Target, a bacterial MerR family transcriptional regulator: MSVIVKKLYYSISEVCEMTQLKQYVLRYWENEFDILQPSKNRSGNRIYTKEDIENILVIKRLLYDEKYTIEGAKKVLSEEESHATIQTETDTIQLFREIKSDIMSIIKDLK

Starting antibody Fv: VH: DVKLVESGGGLVKLGGSLKLSCAASGFFFALYNMSWVRQTPEKRLELVATIGFVDGETYHPDTMKGRFTISRDNAKNTLYLQMSSLKSEDTALYYCARIRIGRHRVMDYWGQGTTLTVSS VL: DVVMTQTPLSLPVSLGDPASISCRSSQSLIDVYGDNALHWYLQKPGQSPKLLIYKASTRASGVPDKFSGSGSGTDFTLKISRVEAEDQGVYFCSQSLDDDYTFGGGTKLEIK

This is the structural model for those sequences.
């Protein structure tokens, strides 16, 4: 029998490399998404678990690949929204408006 | 509404093969880890396999290893279980179950199951 | 593997009486977030399992408050304050540490 011990915790730098995201994006998502609340070590540095990384990839898929707004992605991820029927007919127009707003917010945070 | 519908069960001879399917609807299938769980005639529940949404990582308990392969087709919203070298102990009701996103990695929705009977 | 032990295996209860089911794990179920990765399911006759309680004490959506979960670490309890006919079925505990899901043997609750 062989037991493979997986790494328990990852630094923000490791997560950014694994997910192809900038640190500023991850910090922004932590403020927006309840499922992304990484712990901090005794030095105050963020530490991420495998589950945290998987949650980051869910958010990335929703926002980047599926083009959800932040509010749309929040609804998909909430327990109550797992029961809701998604209205697709008007979603595209609202999605474009919300992406534009999100981009402007990200640009503002980068100054 | 979340729906999981298993199919493909039936009567199979010892040593035979069978492929189970699970059709998913009512949620964004590609974002969820998924699983197969079986219920024996004695009503015990046993994990058969899990599959992740990232890279399709799979896990099979040692007792299932080498005979069962979990897979998914995200374009068809379908989960699969390929079973081979079937034994009498594999007779069970096979459930497809969704693993919740977030910090509560619990099997939150289960299908109605499909029955596999392995005849001696 | 984490072994889950339920007691009792059979629980006959008079209508309207309380019921209590025990679940013990072979190791601590406290995860890296400090939460108990212990869950309860009810399988009513002829139905699939349905999530009842997760994280030891949090009721799933739509579950009445007569169901309560407690415990931490290795010892957990599910309580039903007043048993009704629709509460009959098999109750399972389950653990989800490291995506390695194991289940208790089940407790069959019946009205006597």
């Amino acid at each position: 029998m062989s037991v493979i011990v997986k790494k328990l915790y990852y630094s923000i730098s490791e997560v950014c490399e694994m997910t192809q995201l900038k640190q500023y994006v991850l910090r922004y998502w932590e403020n927006e998404f309840d499922i992304l609340q990484p712990s901090k070590n005794r030095s105050g540095n963020r530490i991420y678990t495998k589950e945290d990384i998987e949650n980051i990839l869910v958010i990335k898929r929703l926002l980047y690949d599926e083009k959800y707004t932040i509010e749309g992605a929040k609804k998909v991820l909430s327990e109550e929204e797992s029961h809701a029927t998604i209205q697709t007919e008007t979603d595209t127009i609202q999605l474009f408006r919300e992406i534009k707003s999100d981009i402007m917010s990200i640009i503002k945070d980068l100054k | 509404d979340v729906k999981l519908v298993e199919s493909g069960g039936g009567l199979v001879k010892l040593g035979g093969s069978l492929k189970l399917s699970c059709a998913a609807s009512g949620f964004f299938f590609a974002l969820y880890n998924m699983s197969w769980v079986r219920q024996t005639p004695e009503k015990r529940l046993e994990l058969v396999a899990t599959i992740g949404f990232v890279d399709g990582e799979t896990y099979h308990p040692d007792t299932m290893k080498g005979r069962f392969t979990i897979s998914r087709d995200n374009a068809k919203n379908t989960l699969y279980l390929q079973m081979s070298s079937l034994k009498s102990e594999d007779t069970a009701l096979y459930y497809c179950a969704r693993i919740r996103i977030g910090r509560h990695r619990v099997m939150d929705y289960w299908g109605q199951g499909t029955t596999l009977t392995v005849s001696s | 593997d984490v072994v889950m032990t339920q007691t009792p295996l059979s629980l006959p209860v008079s209508l309207g009486d309380p019921a209590s089911i025990s679940c013990r794990s072979s190791q601590s179920l406290i995860d890296v977030y400090g939460d108990n990765a212990l869950h309860w399911y009810l399988q009513k006759p002829g139905q699939s399992p349905k999530l009842l309680i997760y994280k030891a004490s949090t009721r799933a959506s739509g579950v009445p408050d007569k169901f309560s979960g407690s415990g931490s670490g290795t010892d957990f309890t599910l309580k039903i304050s007043r048993v009704e006919a629709e509460d009959q079925g098999v109750y399972f505990c389950s653990q989800s540490l490291d995506d390695d899901y194991t289940f208790g043997g089940g407790t069959k609750l019946e009205i006597k």

The site is a largely helical surface where Leu57, Val58 and Leu62 lie among charged residues. Initially, VH Phe28, Leu31, Phe53, Val54 and Ile101 cover these hydrophobic side chains, VH Arg105 pairs with Glu54, and VL Asp99 pairs with Lys50. Binder residues are labelled VH or VL and numbered sequentially along each chain; unlabelled residues are the target's. All structures and outcomes are computed, not measured.

## Trial 1

Given VH p.Gly52Phe + p.Ile101Trp, predicted binding rises. VH Phe52 adds a contact with Lys50, and the larger VH Trp101 in CDR-H3 extends from Val58 to Val76 and Leu77. Greater hydrophobic burial plausibly helps, although the pose shifts and neither substitution is isolated. This becomes the running best.

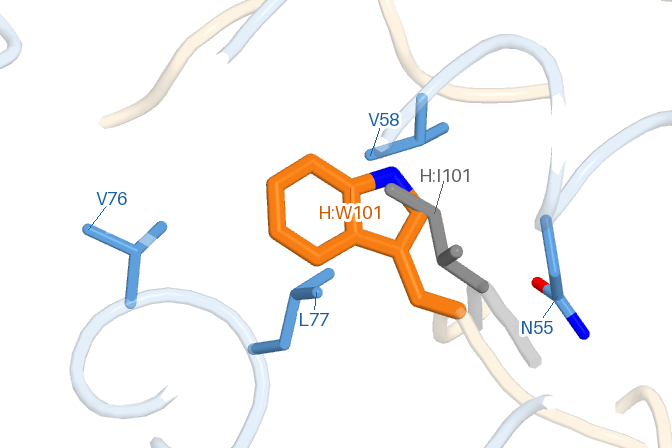
VH p.Ile101Trp near Val58, Val76 and Leu77, with the old binder laid onto the new pose (old side chain gray, new orange, target blue). In every panel, a dashed line is a polar contact in that particular model; only those that persist from model to model count as bonds in the text.

## Trial 2

The modelled effect of VH p.Phe53Val + p.Arg103Lys + VL p.Tyr54Arg is detrimental. Previously, VH Phe53 lay against Glu54, Leu57 and Val58, VH Arg103 grazed the target, and VL Tyr54 met Glu80. The variant cannot be placed reliably, so lost aromatic packing is only a possible cause.

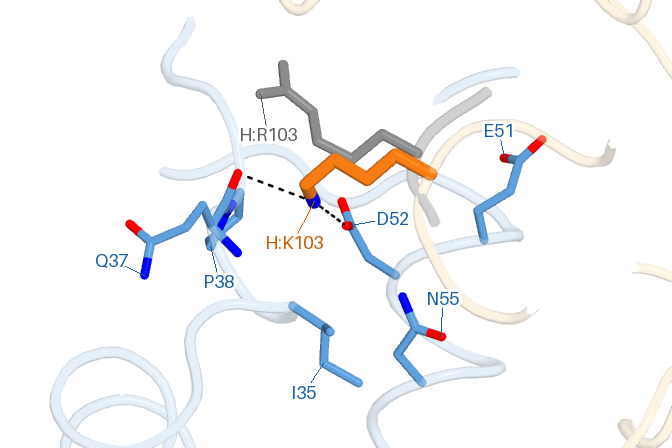
VH p.Arg103Lys near Ile35, Gln37, Glu51, Asp52 and Asn55.

## Trial 3

With VH p.Phe28Gln + p.Gly102Ala, the binder's hold is expected to loosen greatly. No dependable pose emerges. Glutamine may poorly replace the ring against Leu62 and Glu66, or alanine may disturb the VH Gly102 backbone hydrogen bond to Asn55.

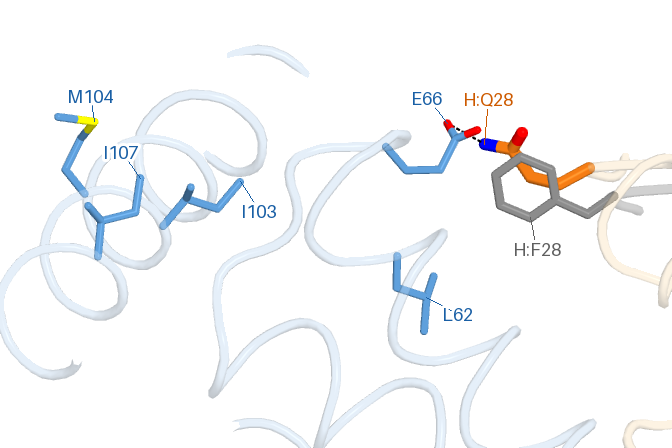
VH p.Phe28Gln near Leu62 and Glu66.

## Trial 4

When VL p.Tyr54Leu is introduced, predicted affinity holds. The pose shifts and this framework position loses its Glu80 contact, which appears dispensable. The running best is unchanged.

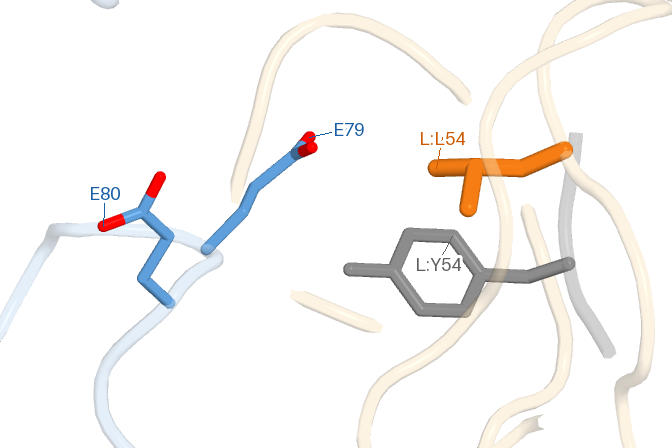
VL p.Tyr54Leu near Glu79 and Glu80.

## Trial 5

Given VH p.Val54Tyr + p.Arg105Asn, computed binding drops, and the pose is uncertain. Neutral asparagine cannot reproduce the salt bridges from VH Arg105 to Glu51 and Glu54. Tyrosine may also be too bulky where VH Val54 touched Glu54.

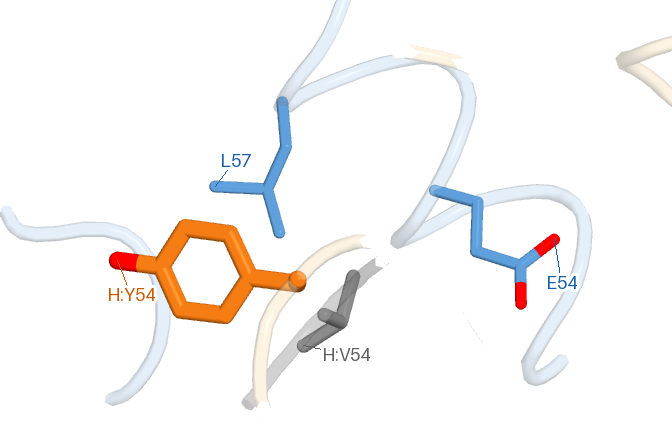
VH p.Val54Tyr near Glu54 and Leu57, with the variant laid onto the earlier pose.

## Trial 6

The predicted effect of VH p.Arg100Ile is unfavorable. VH Arg100 only brushed Glu80, and the variant's placement is unresolved, so contacts explain little. Positive charge may suit this acidic neighborhood.

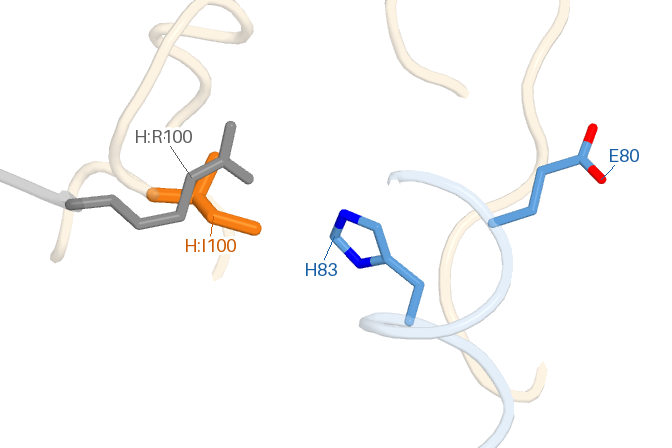
VH p.Arg100Ile near Glu80 and His83.

## Trial 7

With VH p.Tyr32Arg + p.Trp101Ile, the modelled hold stays about the same. In a shifted pose, VH Ile101 meets Glu80 instead of Val58, Val76 and Leu77. VH Arg32, at a position previously without steady contact, forms a salt bridge with Glu80, and VH Arg100 gains one with Glu81. These may offset the lost packing. Neither substitution is kept.

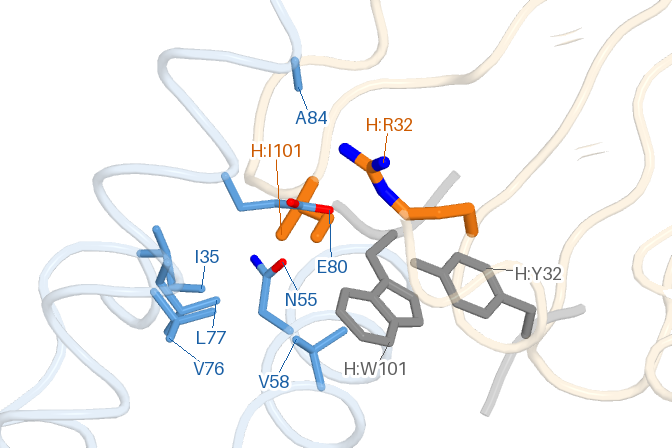
VH p.Tyr32Arg + p.Trp101Ile near Val58, Val76, Leu77 and Glu80.

## Trial 8

When VH p.Phe28His + p.Asn33Met + p.Gly102Asn is introduced, predicted affinity falls sharply, with no credible pose. Packing on Leu62 and hydrogen bonds from VH Asn33 to Glu54 and VH Gly102 to Asn55 are all at stake. As in trial 3, VH positions 28 and 102 change together, so their effects cannot be separated.

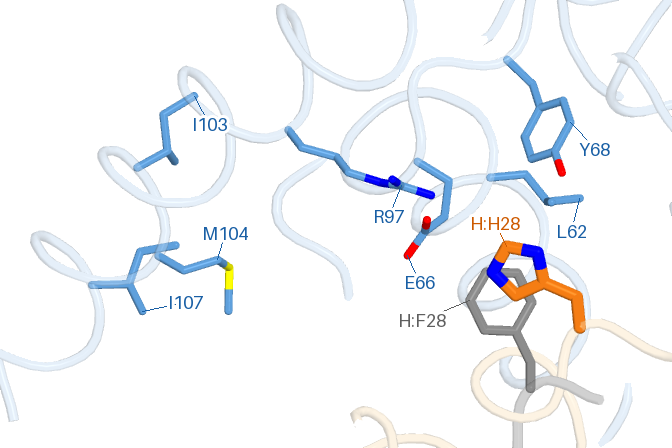
VH p.Phe28His near Leu62, Glu66 and Tyr68.

## Trial 9

Given VH p.Phe28Tyr + p.Phe53Ile + p.Val54Ile, predicted binding stays level. The pose shifts: VH Tyr28 keeps Glu66 but loses Leu62, and VH Ile53 retains only Glu54. VH Ile54 adds Lys50 and Ile53, while VH Arg103 gains a hydrogen bond to the Gln37 backbone, possibly compensating. The set is not kept.

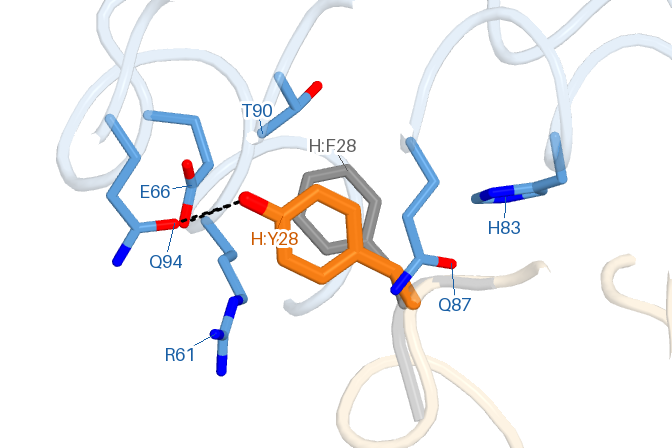
VH p.Phe28Tyr near Arg61 and Glu66, with the old binder laid onto the new pose.

## Trial 10

The computed effect of VH p.Tyr32His is favorable. Neither side chain at this CDR-H1 position touches the target steadily. The pose shifts, but direct contacts do not explain the gain. This becomes the running best.

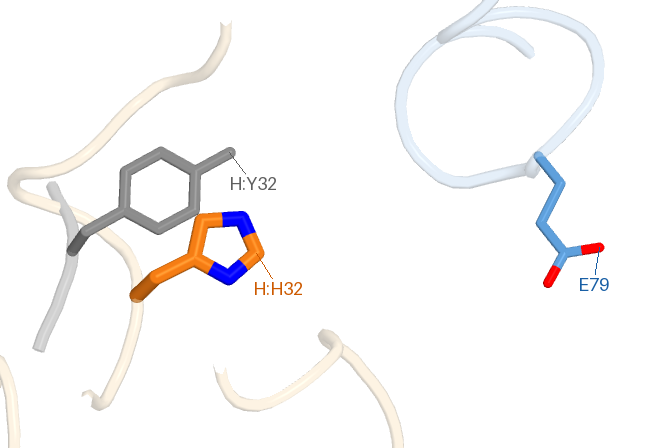
VH p.Tyr32His near Glu79.

## Trial 11

With VH p.Asp55Asn + VL p.Tyr54Leu + p.Tyr101Pro, the hold is predicted to tighten. None of these positions makes steady contact before or after, and a salt bridge from VH Arg100 to Glu79 disappears. Removing a negative charge might help against an acidic surface, but the cause is unclear. All three are carried forward.

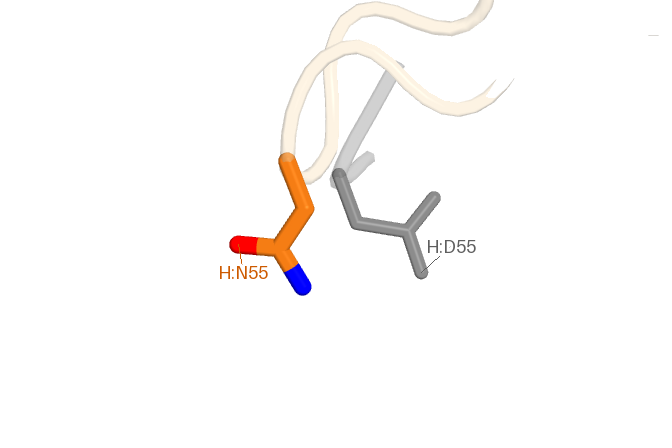
VH p.Asp55Asn, with no target residue close enough to draw.

## Trial 12

When VH p.Phe53Ile is introduced alone, modelled affinity falls. Isoleucine keeps Glu54 but loses Leu57 and Val58, and VH Val54 moves from Leu57 to Glu54. The ring apparently provides reach that isoleucine lacks, a cost that accompanying substitutions may have masked in trial 9.

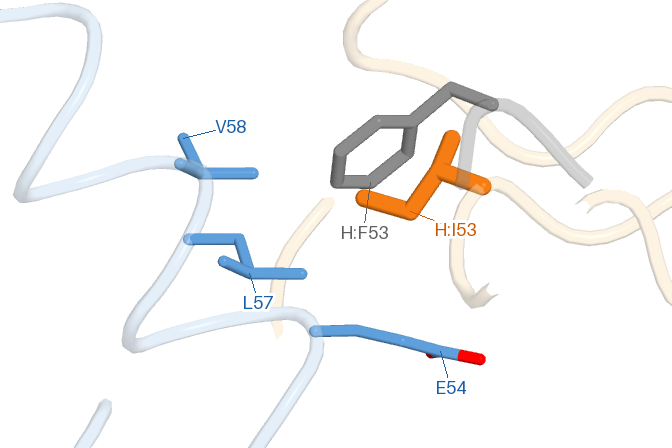
VH p.Phe53Ile near Glu54, Leu57 and Val58.

## Trial 13

Given VH p.Asn33Val + p.Arg105Gly, predicted binding drops steeply. Valine loses the hydrogen bond to Glu54, and glycine abandons the salt bridges to Glu51 and Glu54. In the shifted pose, the backbone of VH Phe53 and Val54 hydrogen-bonds to Glu54, apparently an inadequate replacement.

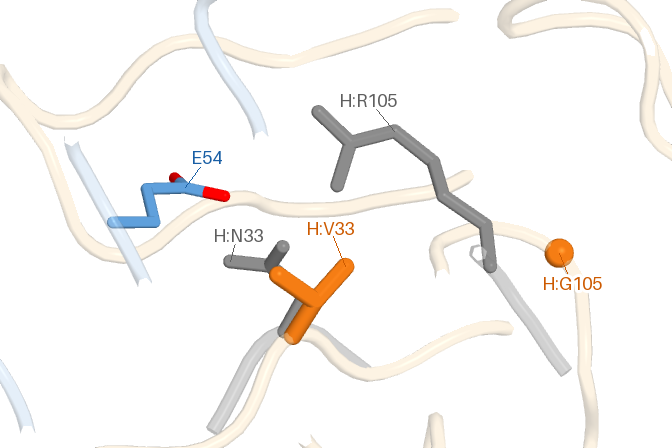
VH p.Asn33Val + p.Arg105Gly near Glu54, with the old binder laid onto the new pose.

## Trial 14

The predicted effect of VL p.Arg59Phe is neutral, consistent with this CDR-L2 position having no steady contact in either form. It is not kept.

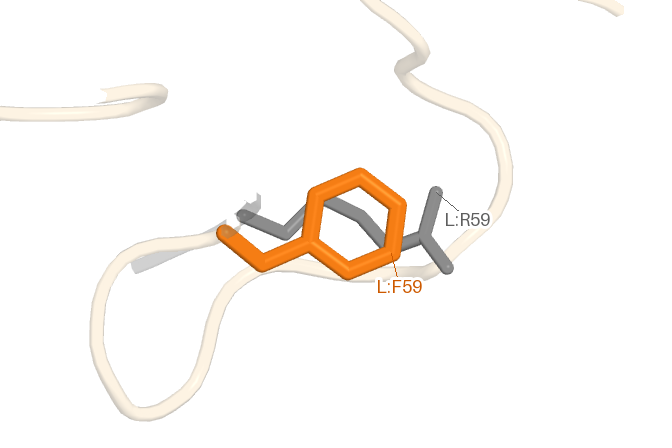
VL p.Arg59Phe, with the old binder laid onto the new pose and no target residue close enough to draw.

## Trial 15

With VH p.Phe53Leu + p.Arg98Gly + VL p.Ser61Pro, the hold is expected to loosen markedly. The pose shifts, VH Leu53 misses Leu57 and Val58, and VH Gly98 forfeits the salt bridge with Glu79. VL Pro61 meets His83 where serine skimmed Glu80, seemingly too little to offset these losses.

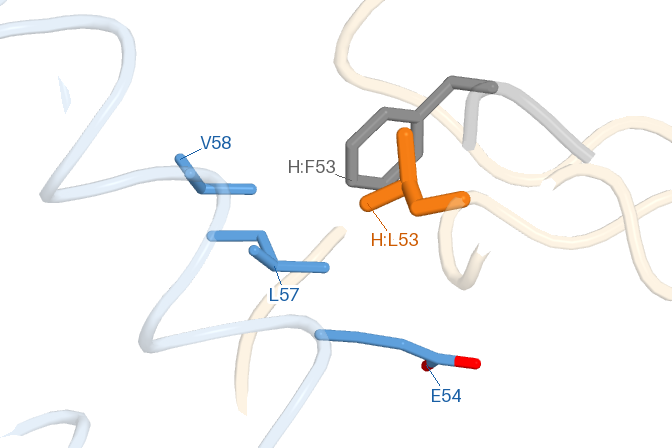
VH p.Phe53Leu near Glu54, Leu57 and Val58.

## Final design

The best design overall comes from trial 11: VH: DVKLVESGGGLVKLGGSLKLSCAASGFFFALHNMSWVRQTPEKRLELVATIFFVNGETYHPDTMKGRFTISRDNAKNTLYLQMSSLKSEDTALYYCARIRWGRHRVMDYWGQGTTLTVSS VL: DVVMTQTPLSLPVSLGDPASISCRSSQSLIDVYGDNALHWYLQKPGQSPKLLILKASTRASGVPDKFSGSGSGTDFTLKISRVEAEDQGVYFCSQSLDDDPTFGGGTKLEIK

It carries VH p.Tyr32His + p.Gly52Phe + p.Asp55Asn + p.Ile101Trp and VL p.Tyr54Leu + p.Tyr101Pro. Predicted binding is far better than at the start, with moderate confidence in the interface.

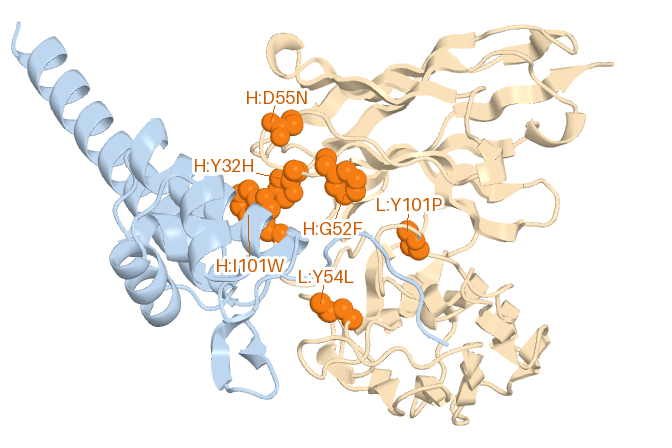
The final complex, with the target pale blue, the binder pale orange and substituted side chains as orange spheres.

The predictions favor aromatic cover of the hydrophobic surface: VH Phe53 on Leu57 and Val58, VH Phe28 on Leu62, and VH Trp101 on Val58, Val76 and Leu77, with VH Phe52 against Lys50. Only VH Phe53 is tested alone, and VH Trp101 is replaceable alongside VH Arg32.

Around this core, they favor arginine at VH positions 98, 100 and 105 near glutamates, and hydrogen bonds from VH Asn33 to Glu54 and the VH Gly102 backbone to Asn55. VL Tyr33 on Thr49 and Asp52, and VL Asp99 opposite Lys50, persist but are untested.

The predictions disfavor aliphatic residues at VH position 53 and loss of those arginines. Polar replacements for VH Phe28 and side chains added at VH Gly102 also warrant caution, although that evidence comes from combined substitutions.